# Reading a Nanobody Interface on a C40 Peptidase, Mutation by Mutation

The surface that this binder covered was a mixed one: helices rich in charged side chains, bordered by loops that added a few greasy ones. It belonged to a C40 family peptidase from Dialister, and the binder was a nanobody, a single antibody domain that reaches its target mainly through three loops, CDR1, CDR2 and CDR3. Every structure here was modelled, and every verdict on binding came from a computed interface score, not an experiment.

Target sequence: MLENKDFTDLLGIPFDKVKCWELVQEVYRRNHVHLPNYDEIPCIGEKYKYTGFAPVKEPSEGDICVYDLLGHGVDHAAVYLGNNMIIHATVPNGVCIERFSRYRPRLKGVYRYGNTRH

Starting nanobody: QVQLVESGGGLVQPGGSLRLSCAASGFTIDAYTMGWFRQDPGKEREFVAALSGYGDTTAYADSVKGRFTISRDNAKNTLYLQMNNPKPEDTAVYYCARGGIREISDDPEEYDYWGQGTQVTVSS

Here is the predicted structure of the unmutated complex.
């Protein structure tokens, strides 16, 4: 999925400069896919039929993982990098790479962009 | 909502100067690569200048290098194009665009948001 995985220059960018969906958009843009802009953290789980994403059970490289971090519905998104790792923008750390397993208890869905068959 | 609004276009004489502004809202300009493009009717958009996120790197089309300067004011969330010594061939609609984060590009397909444009006319 991700032909370009060079994101080192993004690490540490503060959350007030790049928010979680903007980071997802940048990962996809570097792989020549231009995702729609949402003015707020998107409720991607309720609107995936409008963005070209399909739900999957387990993440593969490039899939979008969505989370309910605060308990009030989907409020966060990350990109799965493979090997139990995600990249996302967080308030305390800015853009960072972290273990997928650390955030699995808050996971609400995993979504794959593009091909809606097979 | 991301918006880009260009201003400052108009009629300028050759050898004069003009400064274009692009007011940005809905995002913080300093993290993004910002670009200026221009377009004649019926033609593709032509790269003019780009400024990387955090302002580390600039790129200019050869036709404007040494004459035009791209810059931004992060406090005003505004991008600028200073056009010195304009020539009649610089006549076009000028567009401000937002690209990716930190990566500089001269390819309009790498820019996701565009302003409505401002006309610059360089008299003969």
């Amino acid at each position: 999925m991700l032909e370009n995985k060079d994101f080192t220059d993004l690490l540490g960018i503060p959350f007030d400069k790049v928010k979680c969906w903007e980071l997802v958009q940048e990962v996809y843009r570097r792989n020549h896919v231009h995702l729609p802009n949402y003015d707020e953290i998107p409720c991607i789980g309720e609107k995936y039929k409008y963005t070209g994403f399909a739900p999957v059970k387990e993440p593969s490289e490039g899939d979008i993982c969505v989370y309910d971090l605060l308990g009030h519905g989907v409020d966060h998104a990350a990109v799965y990098l493979g090997n139990n790792m995600i990249i996302h923008a967080t308030v305390p750390n800015g853009v960072c790479i972290e273990r997928f397993s650390r955030y699995r208890p808050r996971l609400k869905g995993v979504y794959r962009y593009g091909n809606t068959r097979h | 909502q991301v918006q880009l609004v260009e201003s400052g276009g108009g009629l300028v004489q050759p050898g004069g100067s003009l400064r274009l502004s692009c007011a940005a809202s809905g995002f913080t300009i300093d993290a993004y690569t910002m670009g200026w493009f221009r377009q004649d009717p019926g033609k593709e958009r032509e790269f003019v200048a780009a400024l990387s996120g955090y302002g580390d790197t600039t790129a200019y089309a050869d036709s404007v290098k040494g004459r035009f300067t791209i810059s931004r004011d992060n406090a005003k969330n505004t991008l600028y194009l200073q056009m010195n010594n304009p020539k009649p061939e610089d006549t076009a609609v000028y567009y401000c665009a937002r690209g990716g984060i930190r990566e500089i590009s001269d390819d309009p397909e790498e820019y996701d948001y565009w302003g409505q444009g401002t006309q610059v006319t360089v008299s003969s």

Residues are numbered sequentially along each chain, not by an antibody scheme.

In the starting model, CDR3 did most of the work. The binder's I101 sat against the target's L10, V18 and E26, and its backbone hydrogen-bonded to E26 and R30. R102 lay against D9. E103 formed salt bridges with R29 and R30, despite having the like-charged E26 nearby, and E110 formed another with R29. D112 hydrogen-bonded to H34, and Y113 to the backbone of N37. From CDR1, T28 and D30 met K17 while Y32 hydrogen-bonded to E22. CDR2 contributed Y54, resting on I13. Each design below was compared with the baseline, meaning the best design so far.

## D30Q

The mutation D30Q, in CDR1, ranked higher than the starting design and became the new baseline. D30 had lain against the target's K17 and formed a salt bridge with it. Q30 made only slight contact with K17, and the backbone hydrogen bond from the binder's Q1 to D39 also disappeared. The contacts do not explain the gain, since the visible changes were losses.

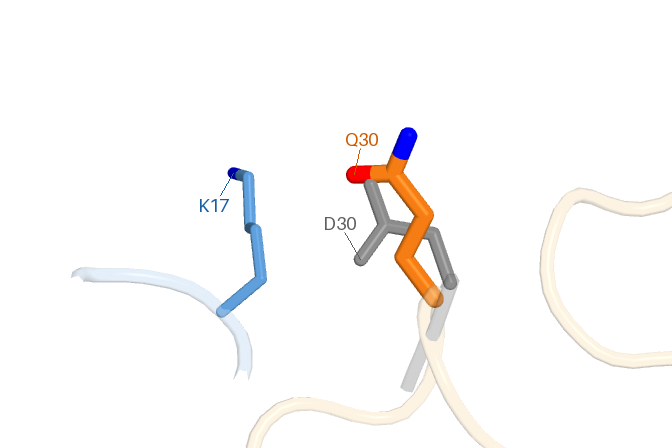
D30Q, with the old side chain in gray, the new one in orange and the target's K17 in blue. Here and below, any dashes link polar atoms that lie close in one sampled model; the text goes by what most predictions agree on, which may be fewer bonds.

## R102Q

R102Q, in CDR3, was predicted to be strongly deleterious, so the baseline stayed as it was. In that baseline, the side chain of R102 hydrogen-bonded to the backbone of the target's D9 and lay against the same residue. The model gave no dependable placement for Q102. Glutamine is polar but lacks arginine's large, charged end group, which may be what the site missed.

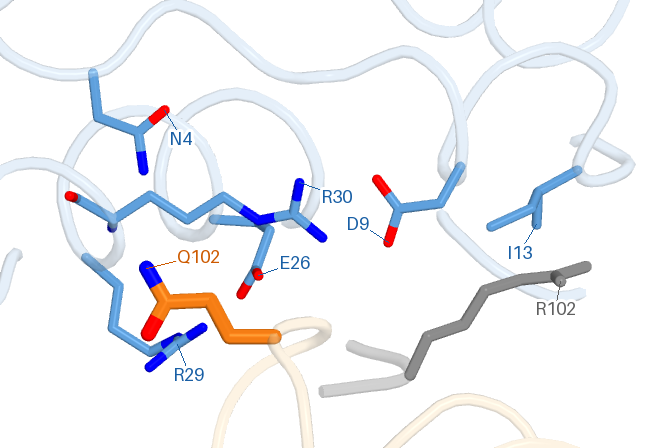
R102Q, laid onto the earlier design's pose, with the target's N4, D9, I13, E26, R29 and R30.

## R102S

With serine at the same CDR3 position, R102S scored far below the baseline and was not kept. The contacts at stake were again the hydrogen bond to the backbone of D9 and the packing beside it. S102 could not be placed with confidence either. Serine is much shorter than arginine and uncharged, so it probably could not replace that reach.

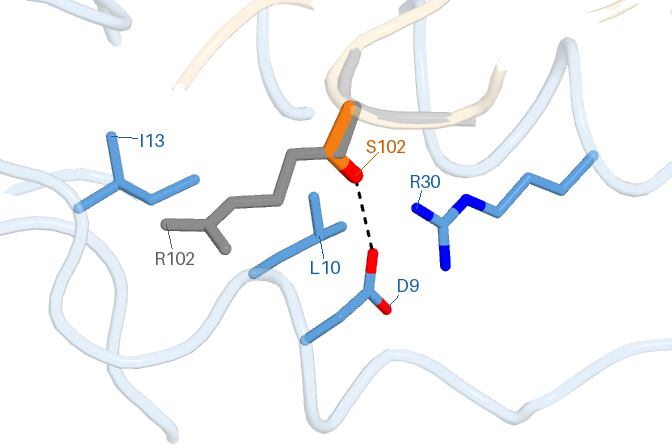
R102S, with the target's D9, L10, I13 and R30.

## T28I

T28I, in CDR1, ranked far lower than the baseline, which was left unchanged. T28 had rested against the target's K17, and the model offered no trustworthy position for I28. Isoleucine replaces a small polar side chain with a larger, nonpolar one, plausibly a poorer match for a charged lysine.

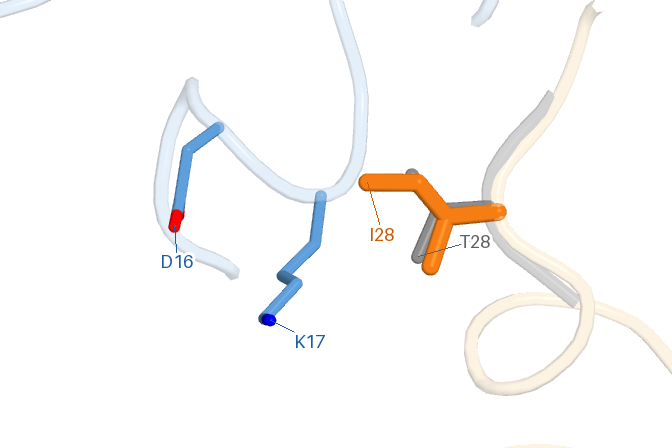
T28I, laid onto the earlier design's pose, with the target's D16 and K17.

## Y32F

Y32F, also in CDR1, was predicted to be beneficial and was carried forward. Y32 had hydrogen-bonded to the target's E22; F32 gave up that bond but kept its ring against E22. Elsewhere, the binder's R98 gained a salt bridge with E22, and Y113 gained a hydrogen bond to Q25. Removing the hydroxyl may have left E22 freer to pair with R98, though the model does not prove that link.

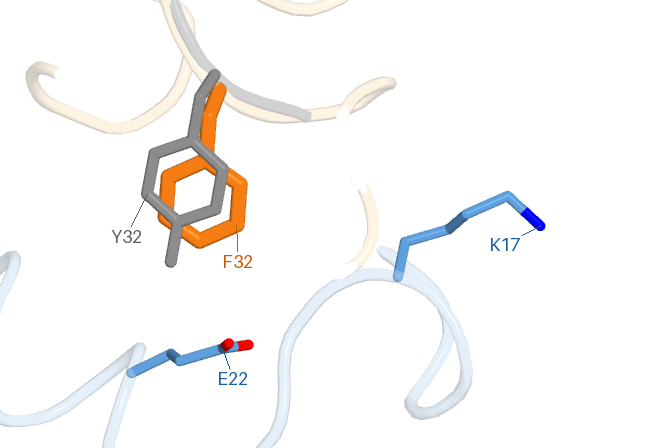
Y32F, with the target's K17 and E22.

## F27Y/D112Y

The pair F27Y/D112Y, one mutation in CDR1 and one in CDR3, scored above the baseline, and both were carried forward. Position 27 touched the target's E22 only lightly before and after. At position 112, aspartate had hydrogen-bonded to H34 and lain against it; Y112 lost that bond but spread over both R29 and H34. The salt bridge between R98 and E22 was lost as well. The broad aromatic ring of Y112 may have helped, but the two mutations were never tested apart, so neither can claim the gain.

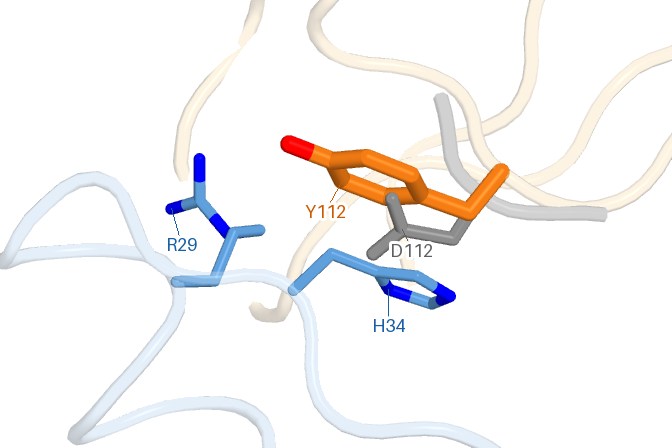
D112Y, with the target's R29 and H34.

## A31W/G100E

A31W/G100E, again joining CDR1 and CDR3, ranked far below the baseline and was dropped. A31 had brushed the target's I13, K17 and V18, while G100 had sat lightly near E26 and R29. Neither replacement received a reliable placement. Both side chains are much larger than the ones they replaced, so crowding is a reasonable suspicion, but this design cannot say which mutation did the harm.

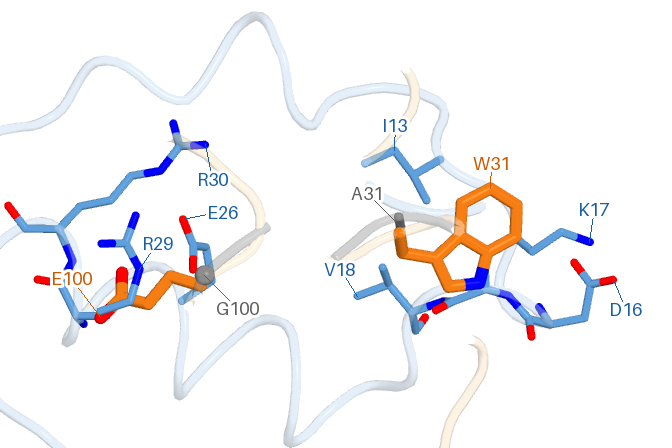
A31W and G100E, laid onto the earlier design's pose, with the target's I13, D16, K17, V18, E26, R29 and R30.

## G100Q

G100Q, a single mutation in CDR3, was predicted to be highly deleterious, and the baseline stood. G100 made only light contact with the target's E26 and R29, and the model could not settle where Q100 would go. Glycine has no side chain, so even an uncharged addition may have been too bulky here. The result makes position 100 a suspect in the previous pair, without clearing A31W.

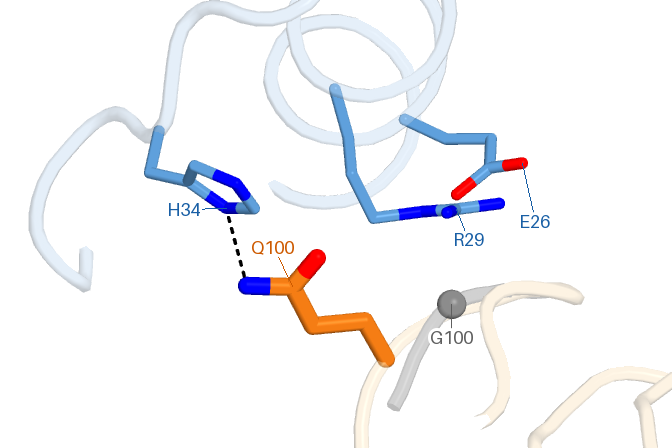
G100Q, with the target's E26, R29 and H34.

## Y112T

Y112T, in CDR3, scored far below the baseline and was rejected. Y112 had covered the target's R29 and H34, whereas T112 had no well-defined position. Threonine is small and has no aromatic ring, so it probably could not cover the same surface. This comparison supports tyrosine over threonine at 112, but it does not show how much D112Y had contributed earlier.

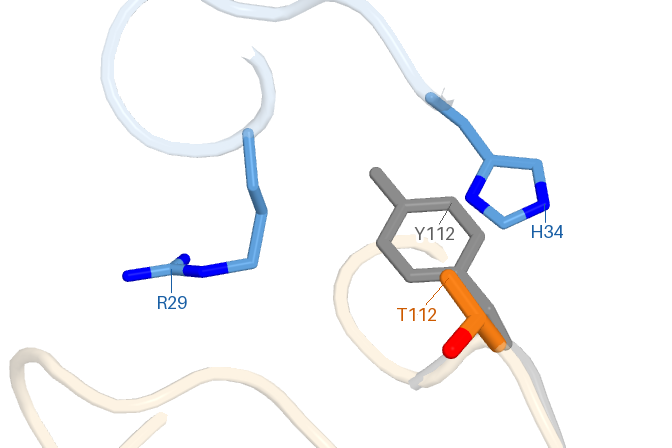
Y112T, laid onto the earlier design's pose, with the target's R29 and H34.

## R102K

R102K, the mildest change in charge at this CDR3 position, still ranked far lower, and the baseline kept its arginine. K102 retained the hydrogen bond to the backbone of the target's D9 but lost the close packing against that residue. Positive charge and one hydrogen bond were therefore not enough in the model; arginine's broader end group seems to matter too.

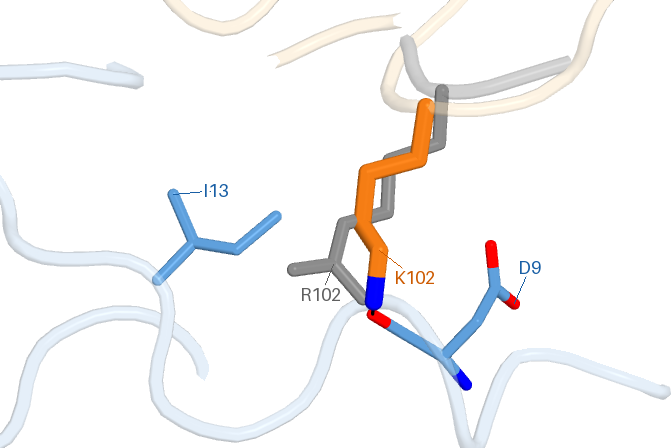
R102K, with the target's D9 and I13.

## I101N

I101N, in CDR3, was predicted to be severely deleterious and was not adopted. I101 had nestled against the target's L10, V18 and E26, while its backbone hydrogen-bonded to E26 and R30. No confident arrangement emerged for N101. Asparagine is polar, and so probably a poor partner for the nonpolar side chains of L10 and V18.

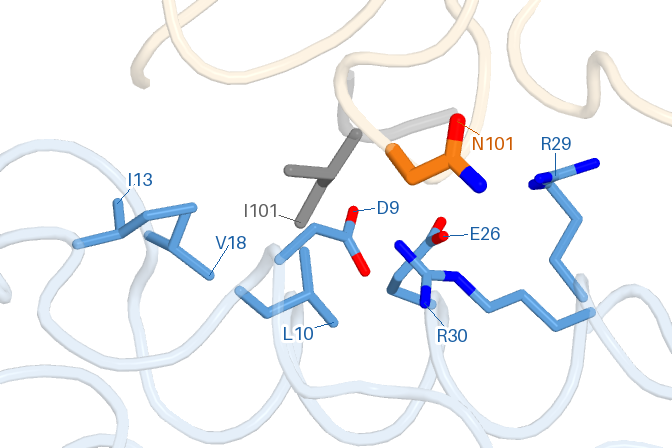
I101N, with the target's D9, L10, I13, V18, E26, R29 and R30.

## Q30E/E103W

Q30E/E103W, spanning CDR1 and CDR3, fell far below the baseline, which remained in place. Q30 had been resting against the target's K17, and E30 formed a salt bridge with it. E103 had formed salt bridges with R29 and R30, close to the like-charged E26; W103 lay against both arginines without those salt bridges. The whole binding pose also shifted. Losing a negative charge opposite two arginines is a likely handicap, but the pair leaves the two effects tangled.

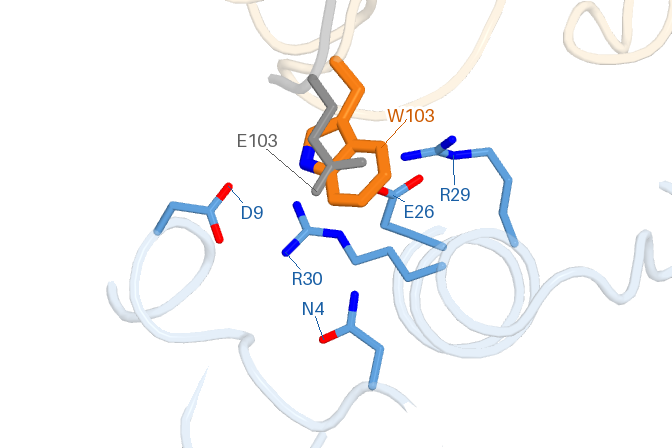
E103W, with the target's N4, D9, E26, R29 and R30.

## T28Y

T28Y, in CDR1, ranked far lower than the baseline and went no further. By this stage T28 hydrogen-bonded to the backbone of the target's D16 as well as resting on K17. Y28 had no placement that could be trusted. Tyrosine keeps a hydroxyl but is far larger than threonine, so size may be the problem.

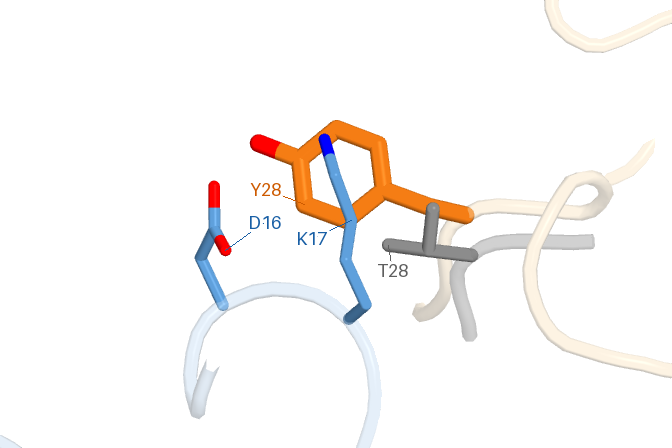
T28Y, with the target's D16 and K17.

## Q30R/Y54N

Q30R/Y54N, one mutation in CDR1 and one in CDR2, was predicted to be strongly deleterious, leaving the baseline intact. Q30 had lain against the target's K17 and Y54 against I13; neither new side chain was placed reliably. Arginine brings positive charge towards a lysine, which could cause repulsion, but the loss of the tyrosine ring at 54 could be just as important.

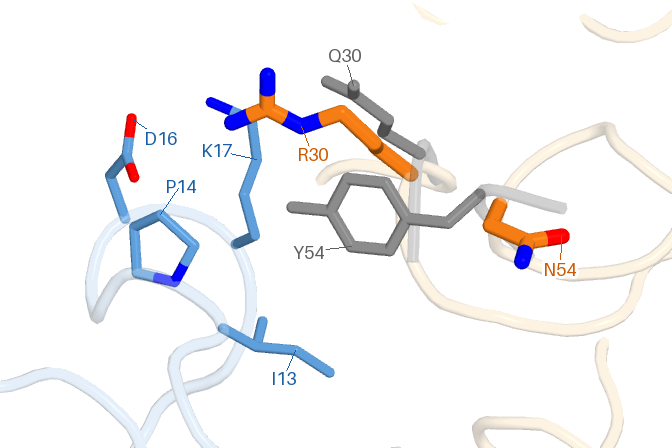
Q30R and Y54N, laid onto the earlier design's pose, with the target's I13, P14, D16 and K17.

## R102N

R102N, back in CDR3, scored far below the baseline and was discarded. The arginine's hydrogen bond to the backbone of D9, and its packing there, had no dependable counterpart in the model of N102. Asparagine is polar but shorter than arginine and uncharged, so it too lacks the large, charged end group.

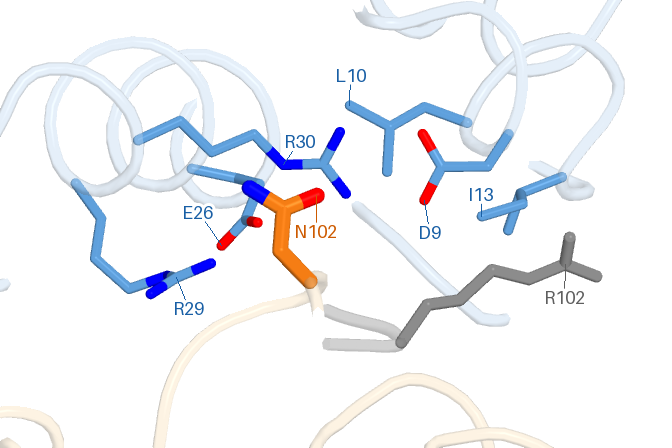
R102N, laid onto the earlier design's pose, with the target's D9, L10, I13, E26, R29 and R30.

## The best design overall

The best design carried D30Q, Y32F, F27Y and D112Y, and it ranked far above the starting design. Its predicted interface was only moderately confident, and whether it binds is unknown.

Final nanobody: QVQLVESGGGLVQPGGSLRLSCAASGYTIQAFTMGWFRQDPGKEREFVAALSGYGDTTAYADSVKGRFTISRDNAKNTLYLQMNNPKPEDTAVYYCARGGIREISDDPEEYYYWGQGTQVTVSS

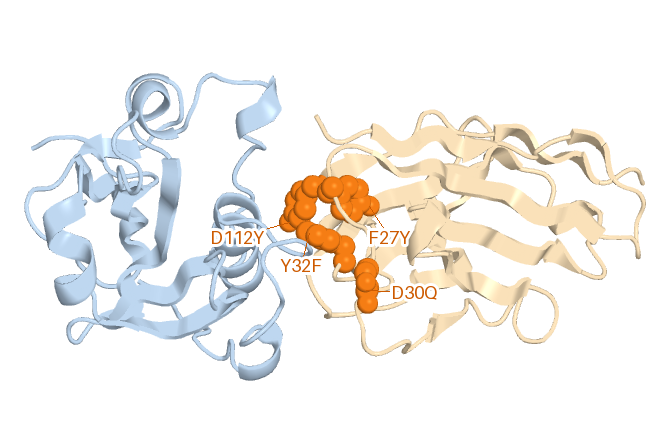
The whole final complex, with the target in pale blue, the binder in pale orange and the side chains that differ from the start as orange spheres.

## What this target wants from a binder

The predictions favor a CDR3 that carries most of the interface. Position 101 calls for a greasy side chain such as isoleucine against the target's L10 and V18; polar asparagine fared far worse. Position 102 calls for arginine beside D9, since glutamine, serine, asparagine and even lysine all ranked far lower. Position 100 is best left as glycine: glutamine alone was heavily penalized. At 112, tyrosine over R29 and H34 is favored over threonine, while its advantage over aspartate was seen only together with F27Y.

In CDR1, position 28 suits a small, polar threonine near D16 and K17, as both larger replacements failed in the predictions. Position 30 favored uncharged glutamine over aspartate, even at the cost of a salt bridge to K17; glutamate and arginine appeared only in poorly ranked pairs. Phenylalanine was preferred to tyrosine at 32, beside E22.

Some advice is more tentative. Keeping E103 opposite R29 and R30, Y54 on I13 and a small residue at 31 is sensible, but each was challenged only alongside another mutation. E110, facing R29, and Y113, near Q25 and N37, were never varied, so their value rests on modelled contacts alone. Above all, avoid bulk where the binder fits closely and polar groups where it meets greasy side chains, and do not assume that an added salt bridge will improve the predicted rank.